# Reading a nanobody interface on an integron gene cassette protein

The surface covered by this nanobody is a patch of strands and adjoining loops on a bacterial integron gene cassette protein, with aromatic, aliphatic and charged side chains close together. All structures here are models, so every effect on binding is a prediction and not a measurement.

Target sequence: MITKIKAPVSVISVYDHKKRVFRPSAVIWEGRRYKIVKLGYHHAFRTGKTFFHVFSAASETVYFKLVLNTDNLSWEVEEISDGQAD

Starting nanobody: EVQLVESGGGLVQAGGSLRLFCAASGFTVSSYGMAWLRQAPGKRREWVALILRAGNTFYADSVKDRFTISRDNAKNTVSLQMNSLKPEDTAIYFCARQAGFKFDLWGQGTQVTVSS

Predicted structure:
């Protein structure tokens, strides 16, 4: 069984114009700030007219799968864990 | 040998409170992420609350500020304090253990019914 969270979150992001790199740098959820210390796989997909970007992002204690909706620039957390795999 | 057993469900009036308990055996709750999920009749199972190994807690928007997940490492239990209950909270509530992004162990569930 797969259960996705799909919770709206605030994300601090950075665009480095010299390197042309965009990335999430922190997630703020329920009043707590999670600094992103490692980025994993990034991909994009389209549903209808809307493009979404998925970022696998790790803080020191929490792993996030973040989804950016490019139409309204909103962020959701799709999945959350502490990074332990079976 | 490894199992989760939920308790504390029942019938309660809207606006009331309940506390659910999840007792773990065969493993230590503090070594895993632990979650509560629920399933209402005719609906898909949905996530309610999560507590990670480091103690970070996360809640679905629908229960935010009303429900509190907590862990008692001495008793090897996870609990869900449910306040300001609404008829929409009526469901079977499941305790689950998280490994990675997956829930790999589930309890049998406990029924919560909120009457108006």
């Amino acid at each position: 069984m797969i259960t996705k969270i799909k919770a709206p979150v605030s994300v601090i992001s950075v665009y480095d114009h010299k390197k042309r790199v965009f990335r999430p740098s922190a997630v703020i959820w329920e009043g707590r700030r999670y600094k992103i210390v490692k980025l994993g796989y990034h991909h994009a997909f389209r549903t209808g007219k809307t493009f979404f970007h998925v970022f696998s992002a790790a803080s020191e204690t929490v792993y996030f799968k973040l989804v950016l909706n490019t139409d309204n620039l909103s962020w959701e957390v799709e999945e959350i864990s502490d990074g332990q795999a079976d | 040998e490894v199992q989760l057993v939920e308790s504390g469900g029942g019938l309660v009036q809207a606006g009331g409170s309940l506390r659910l308990f999840c007792a773990a055996s065969g493993f230590t709750v503090s070594s895993y992420g632990m979650a509560w999920l629920r399933q209402a009749p005719g609906k898909r199972r949905e996530w309610v609350a999560l507590i990670l190994r480091a103690g970070n807690t996360f809640y679905a928007d629908s229960v935010k500020d009303r429900f509190t997940i907590s862990r008692d490492n001495a008793k090897n239990t996870v609990s869900l304090q449910m306040n300001s209950l609404k008829p929409e909270d009526t469901a079977i509530y499941f305790c689950a253990r998280q490994a990675g992004f997956k829930f790999d162990l589930w309890g049998q569930g406990t029924q919560v019914t909120v009457s108006s």

Numbering runs sequentially along each chain, without an antibody scheme. Every candidate mutates the incumbent, the best nanobody so far, and is compared with it.

## CDR3 and its neighbors

What happens if we combine F58N in CDR2 with Q98L and F101H in CDR3? Predicted affinity decreases. In the incumbent, F58 rests against target W29, Y34, V62 and I80, Q98 hydrogen-bonds to the target I80 backbone, and F101 lies across target Y63, K65 and E79 through S81. The candidate has no reliable pose. Giving up two phenyl rings may be costly, but we cannot apportion the blame.

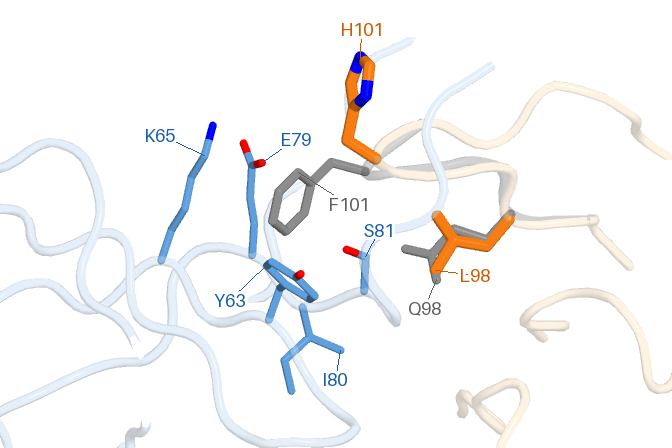
F101H and Q98L overlaid on the incumbent's pose near target Y63, K65 and E79 through S81, with old side chains gray, new ones orange and target residues blue. Throughout, dashed lines are the polar contacts of just the one model drawn; the text goes by what most predictions agree on, which may be fewer bonds.

How about T57R in CDR2, with Q98S and A99H in CDR3? The calculation disfavors the set. Binder T57 has no stable partner and A99 only grazes target Q84, so the clearest stake is Q98's hydrogen bond, which a short serine might not reach to make. Without a dependable model, that remains a guess.

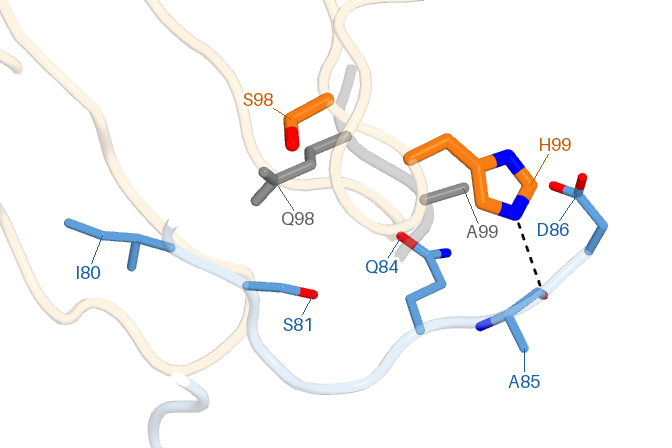
Q98S and A99H near target I80, S81 and Q84 through D86.

And F101K alone? Predicted binding is improved, and this becomes the incumbent. The lysine gives up the ring's packing on target K65 and E79 through S81, but stays against Y63, hydrogen-bonds to the Q84 backbone and forms a salt bridge with D86. Binder F58 also gains target F64. A flexible, positively charged side chain appears to suit this acidic end of the target.

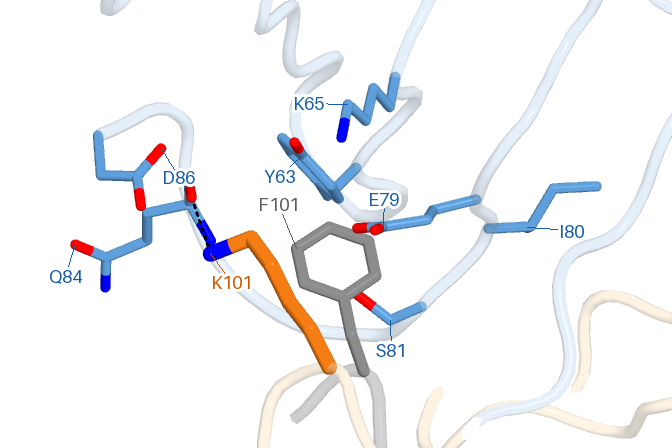
F101K with target Y63, K65, E79, I80, S81, Q84 and D86.

## CDR2 and the surrounding loops

What does N56D do in CDR2? It is computed to be strongly unfavorable. Binder N56 lies against target V62, and the mutant cannot be placed with confidence. Aspartate adds a charge with almost no change in shape, so the cost of shielding that charge from water may go unpaid in this setting.

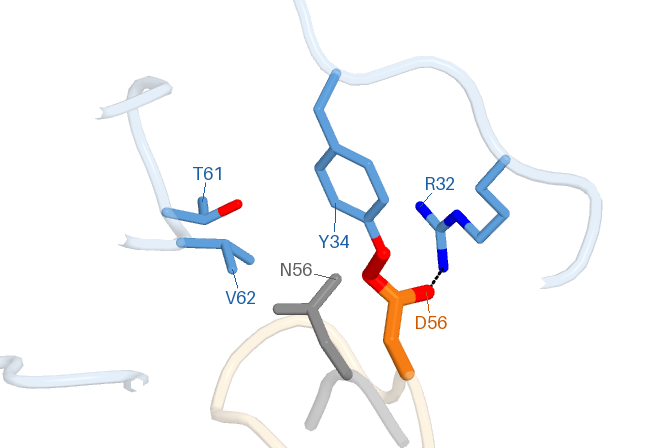
N56D near target R32, Y34, T61 and V62.

Suppose we make Y32F in CDR1, F58W and Q98G together? Predicted affinity falls sharply, and no convincing pose emerges. Binder Y32 only brushes target D82. Tryptophan may be too large for F58's place among the target's hydrophobic side chains, while glycine removes Q98's hydrogen-bonding group; either could matter.

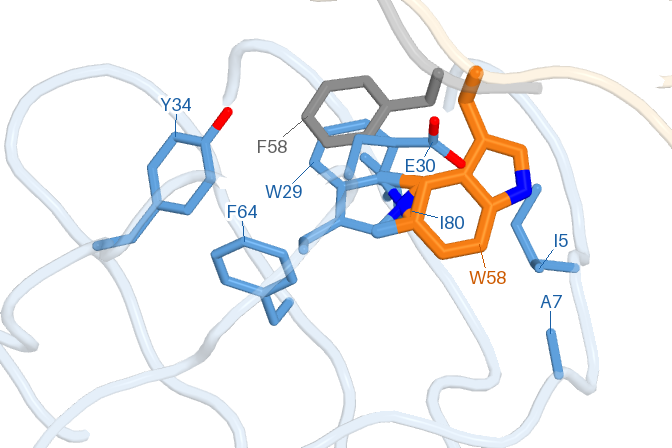
F58W among target I5, A7, W29, E30, Y34, F64 and I80.

What follows from F103L in CDR3? Predicted binding is essentially unchanged, and the incumbent stays. The phenylalanine skims target T3, and the leucine skims target M1. So peripheral a side chain probably has little to win or lose.

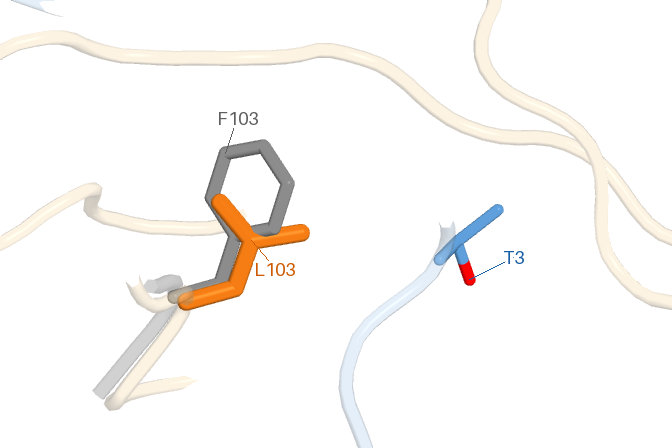
F103L beside target T3.

Does the same exchange, F58L, behave similarly in CDR2? This one is predicted to be severely damaging. Binder F58 touches target W29, Y34, V62, F64 and I80, and with leucine the model finds no trustworthy arrangement. Being hydrophobic is apparently not enough; the broad, flat ring seems to matter.

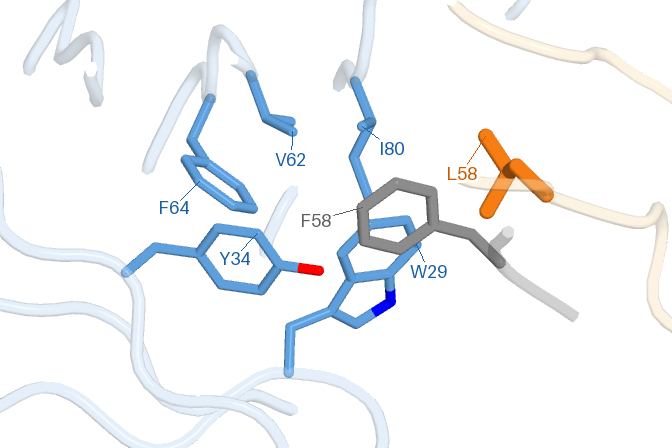
F58L with target W29, Y34, V62, F64 and I80.

What about F58Y paired with G100L in CDR3? The pair is heavily disfavored by the calculation, and its pose is uncertain. Tyrosine brings a hydroxyl into F58's largely nonpolar surroundings. Leucine replaces a glycine that just reaches target S81 and may let the loop bend. This candidate cannot separate the two effects.

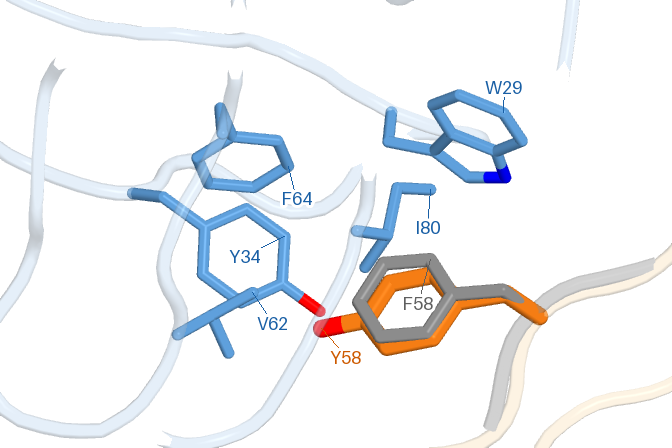
F58Y superimposed on the incumbent's pose, with target W29, Y34, V62, F64 and I80.

How do G33A in CDR1 and L50F in CDR2 fare? They are predicted to be tolerated, with no clear gain, and are not carried forward. Binder residue 33 keeps its hydrogen bond to target D82, which comes from the backbone. F50 retains leucine's contact with target I80 and also reaches I5. An added contact need not make a better design.

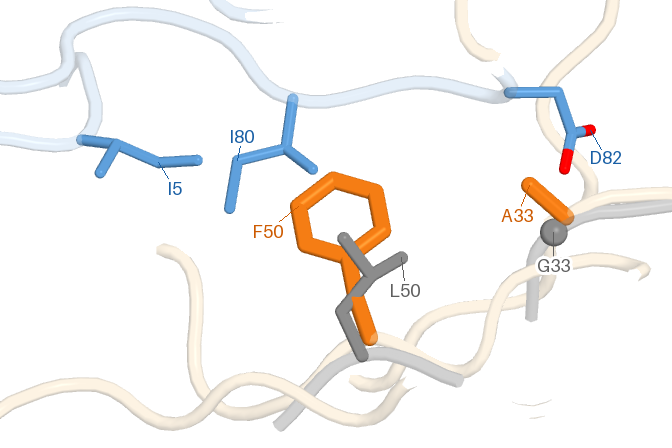
L50F and G33A with target I5, I80 and D82.

## The flanks of CDR2 and CDR3

What do we get from Y59W in CDR2 with F103Y in CDR3? Predicted affinity increases, and both mutations enter the incumbent. Where Y59 scarcely meets target W29 and E30, the larger indole packs against them. Binder K64 gains a salt bridge to target E30, and N56 trades packing on target V62 for a hydrogen bond to Y34, while binder W47 leaves target W29. Y103 has no lasting contact, so W59 is the likelier contributor, though it is not tested alone.

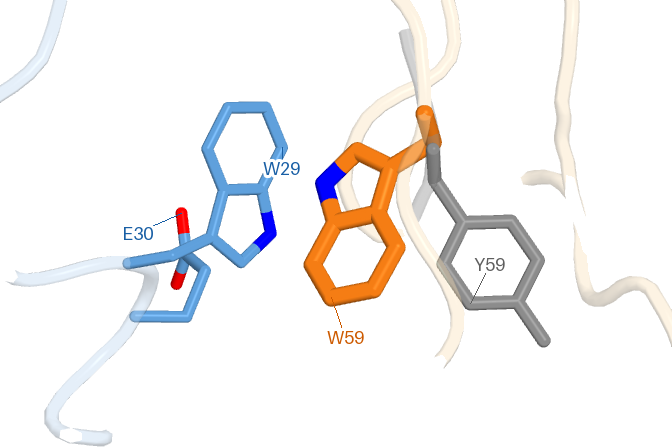
Y59W against target W29 and E30.

Now what of A54L, N56D and Q98L together? The combination is favored by the calculation and becomes the incumbent. L54 packs on target T61, whereas the alanine only grazed D82. D56 keeps the hydrogen bond to target Y34 and also packs against it. L98 loses the bond to the target I80 backbone but stays on S81.

Recall that N56D alone was strongly unfavorable in the calculation. This time position 56 already faces a hydrogen-bond donor, which may help accommodate the charge, although the accompanying leucines could also account for the difference.

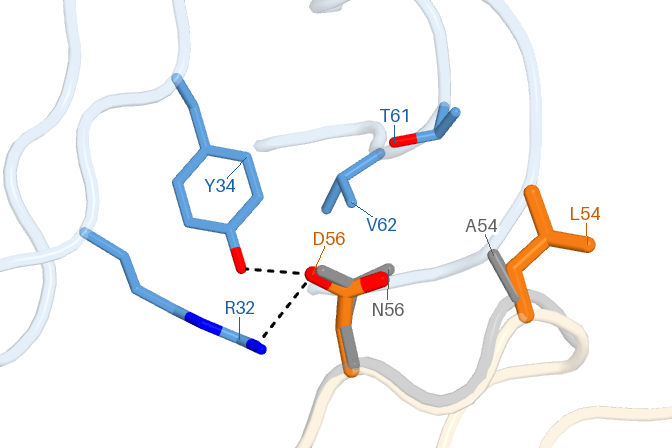
N56D and A54L near target R32, Y34, T61 and V62.

What if CDR2 takes L50Y, L52I and W59H at once? Predicted binding is greatly reduced. Y50 still meets target I80, but I52 keeps only target D82, losing V62 and S81. H59 hydrogen-bonds to target E30 in place of tryptophan's packing on W29 and E30. The binder also loses K64's salt bridge, D56's packing on Y34 and F58's on F64. Fresh contacts from binder W47 to target W29 and binder R53 to target Q84 apparently cannot offset the looser fit.

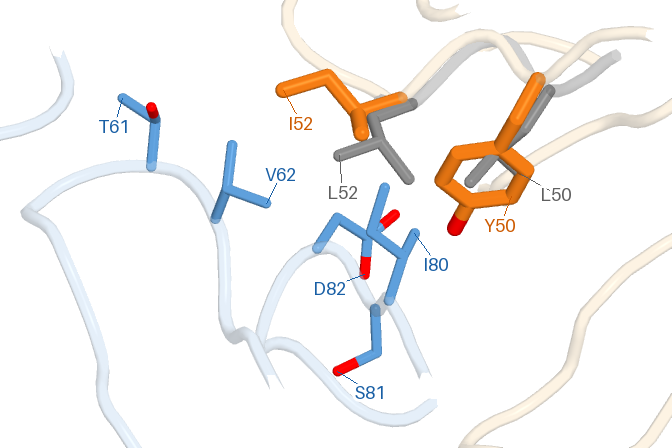
L52I and L50Y with target T61, V62, I80, S81 and D82.

## Across CDR2 and CDR3

What does F58Y do by itself? It is computed to be highly unfavorable, and the complex no longer settles into a credible pose. The only addition is a hydroxyl. We can infer that the space among target W29, Y34, V62, F64 and I80 lacks either room or a polar partner for it.

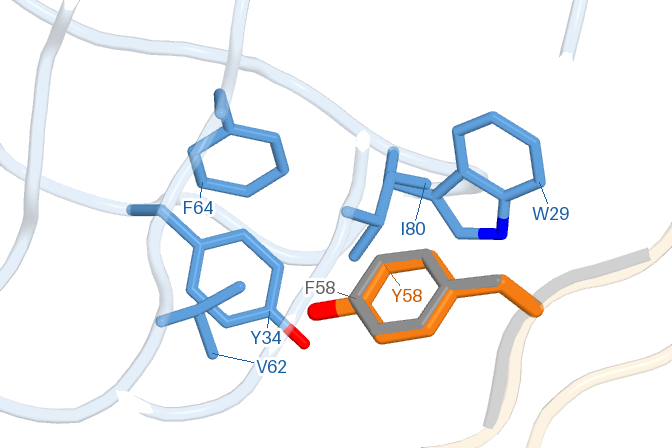
F58Y laid onto the incumbent's pose among target W29, Y34, V62, F64 and I80.

How does the nanobody respond to L50F, R53A and G100L? Predicted affinity drops steeply, leaving no reliable structure. L50F was tolerated in an earlier model, so suspicion falls on the others. Alanine cannot make binder R53's salt bridge to target D82, and G100L again puts bulk where the loop has none.

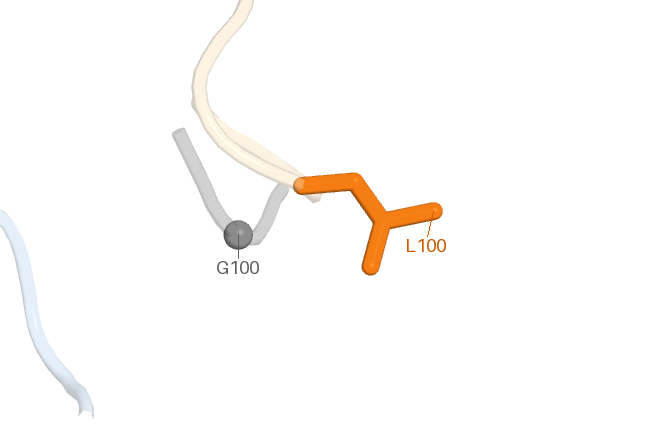
G100L on the incumbent's pose, with no target residue near enough to be drawn.

And R53K with F58A and L98N? The calculation strongly disfavors them, and placement is again uncertain. Lysine keeps a positive charge for target D82, though with different geometry, and asparagine makes the side chain on target S81 polar. Alanine removes F58's entire ring, probably the largest loss given the single mutations at that position.

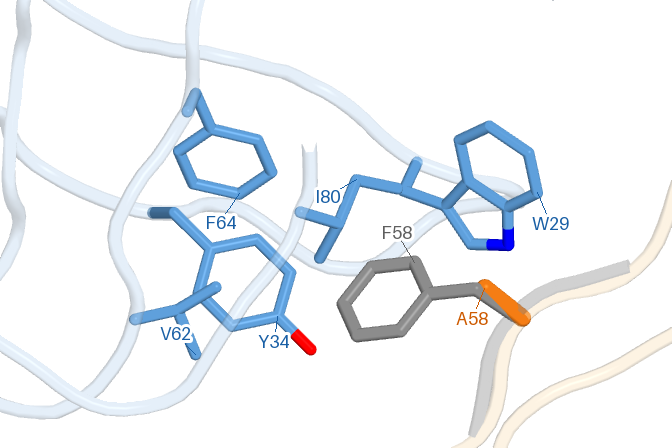
F58A overlaid on the incumbent's pose near target W29, Y34, V62, F64 and I80.

Where do G33D, F58L and G100I lead? Predicted binding is much reduced, with no dependable pose. F58L alone has already shown a large computed penalty, so it may suffice. In addition, binder D33 would put a negative charge near target D82, and isoleucine would restrict the backbone at position 100.

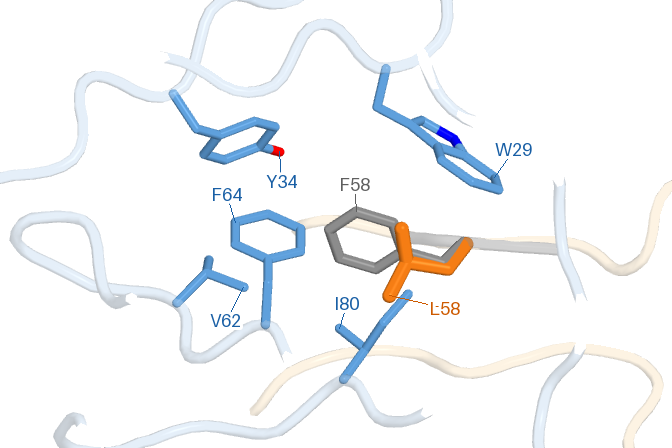
F58L placed on the incumbent's pose with target W29, Y34, V62, F64 and I80.

What about R53P with the reversal D56N? Together they are predicted to be very damaging, and no pose is well supported. Proline lacks both the charge and the backbone NH with which binder R53 can engage target D82. Asparagine has hydrogen-bonded to target Y34 in an earlier incumbent, so proline is the stronger suspect.

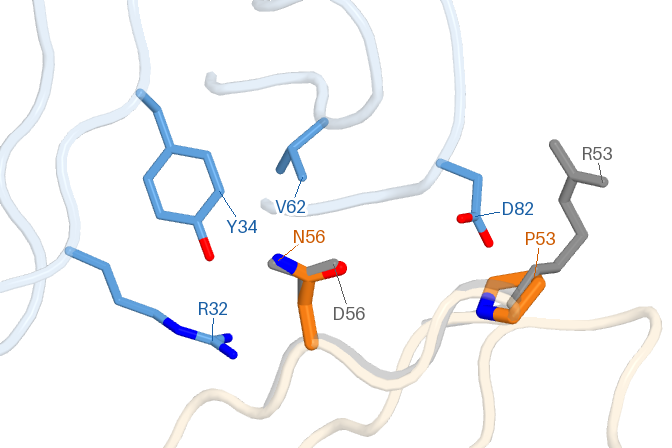
D56N and R53P superimposed on the incumbent's pose near target R32, Y34, V62 and D82.

What comes of W59Y, L98R and K101F? Predicted affinity decreases by a wide margin. R98 gains a salt bridge to target E79 and a hydrogen bond to the I80 backbone. However, Y59 only brushes target W29 and E30, and F101 packs on target Y63, E79 and S81 without lysine's bonds to Q84 and D86. Elsewhere, binder W47 and D56 pick up target W29 and V62, while binder D61 leaves target P8. The two reversals plausibly outweigh whatever arginine offers.

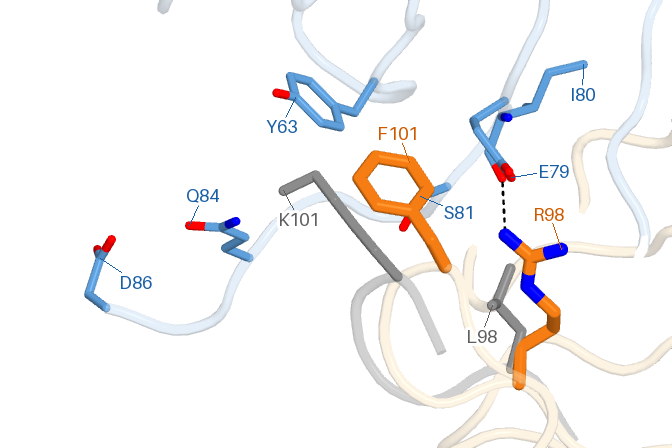
K101F and L98R with target Y63, E79, I80, S81, Q84 and D86.

## The whole interface

The best design overall carries A54L, N56D, Y59W, Q98L, F101K and F103Y. Its predicted binding is far better than that of the starting nanobody, and its interface is modeled with confidence.

Final nanobody: EVQLVESGGGLVQAGGSLRLFCAASGFTVSSYGMAWLRQAPGKRREWVALILRLGDTFWADSVKDRFTISRDNAKNTVSLQMNSLKPEDTAIYFCARLAGKKYDLWGQGTQVTVSS

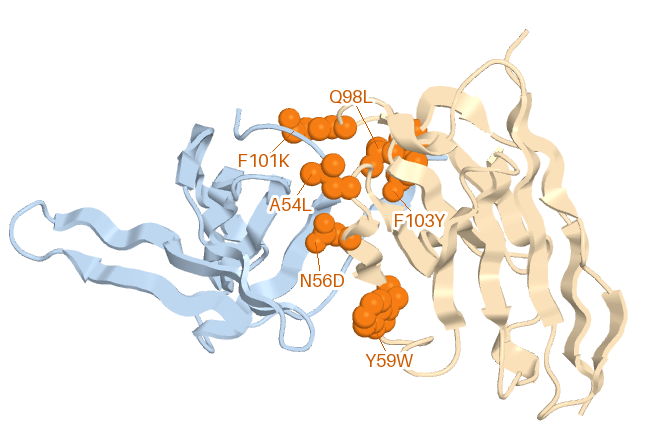
The final complex, with the target pale blue, the binder pale orange and side chains that differ from the start shown as orange spheres.

What, then, does this target want from a binder? The predictions favor phenylalanine at binder position 58, set among target W29, Y34, V62, F64 and I80; leucine and tyrosine each fare very poorly there alone. They also favor lysine at 101, reaching target Q84 and D86, the only gain traced to a single mutation.

Evidence from combinations supports tryptophan at binder 59 against target W29 and E30, leucine at 52 on target V62, S81 and D82, and arginine at 53 paired with D82. Leucines at binder 54 and 98 and aspartate at 56, beside target Y34, are favored as a group, but that aspartate should not be assumed to transfer alone. Positions 50 and 103 allow some variation among large hydrophobic or aromatic side chains. The calculations argue against replacing F58 and, less conclusively, against removing R53's charge or putting bulk at G100.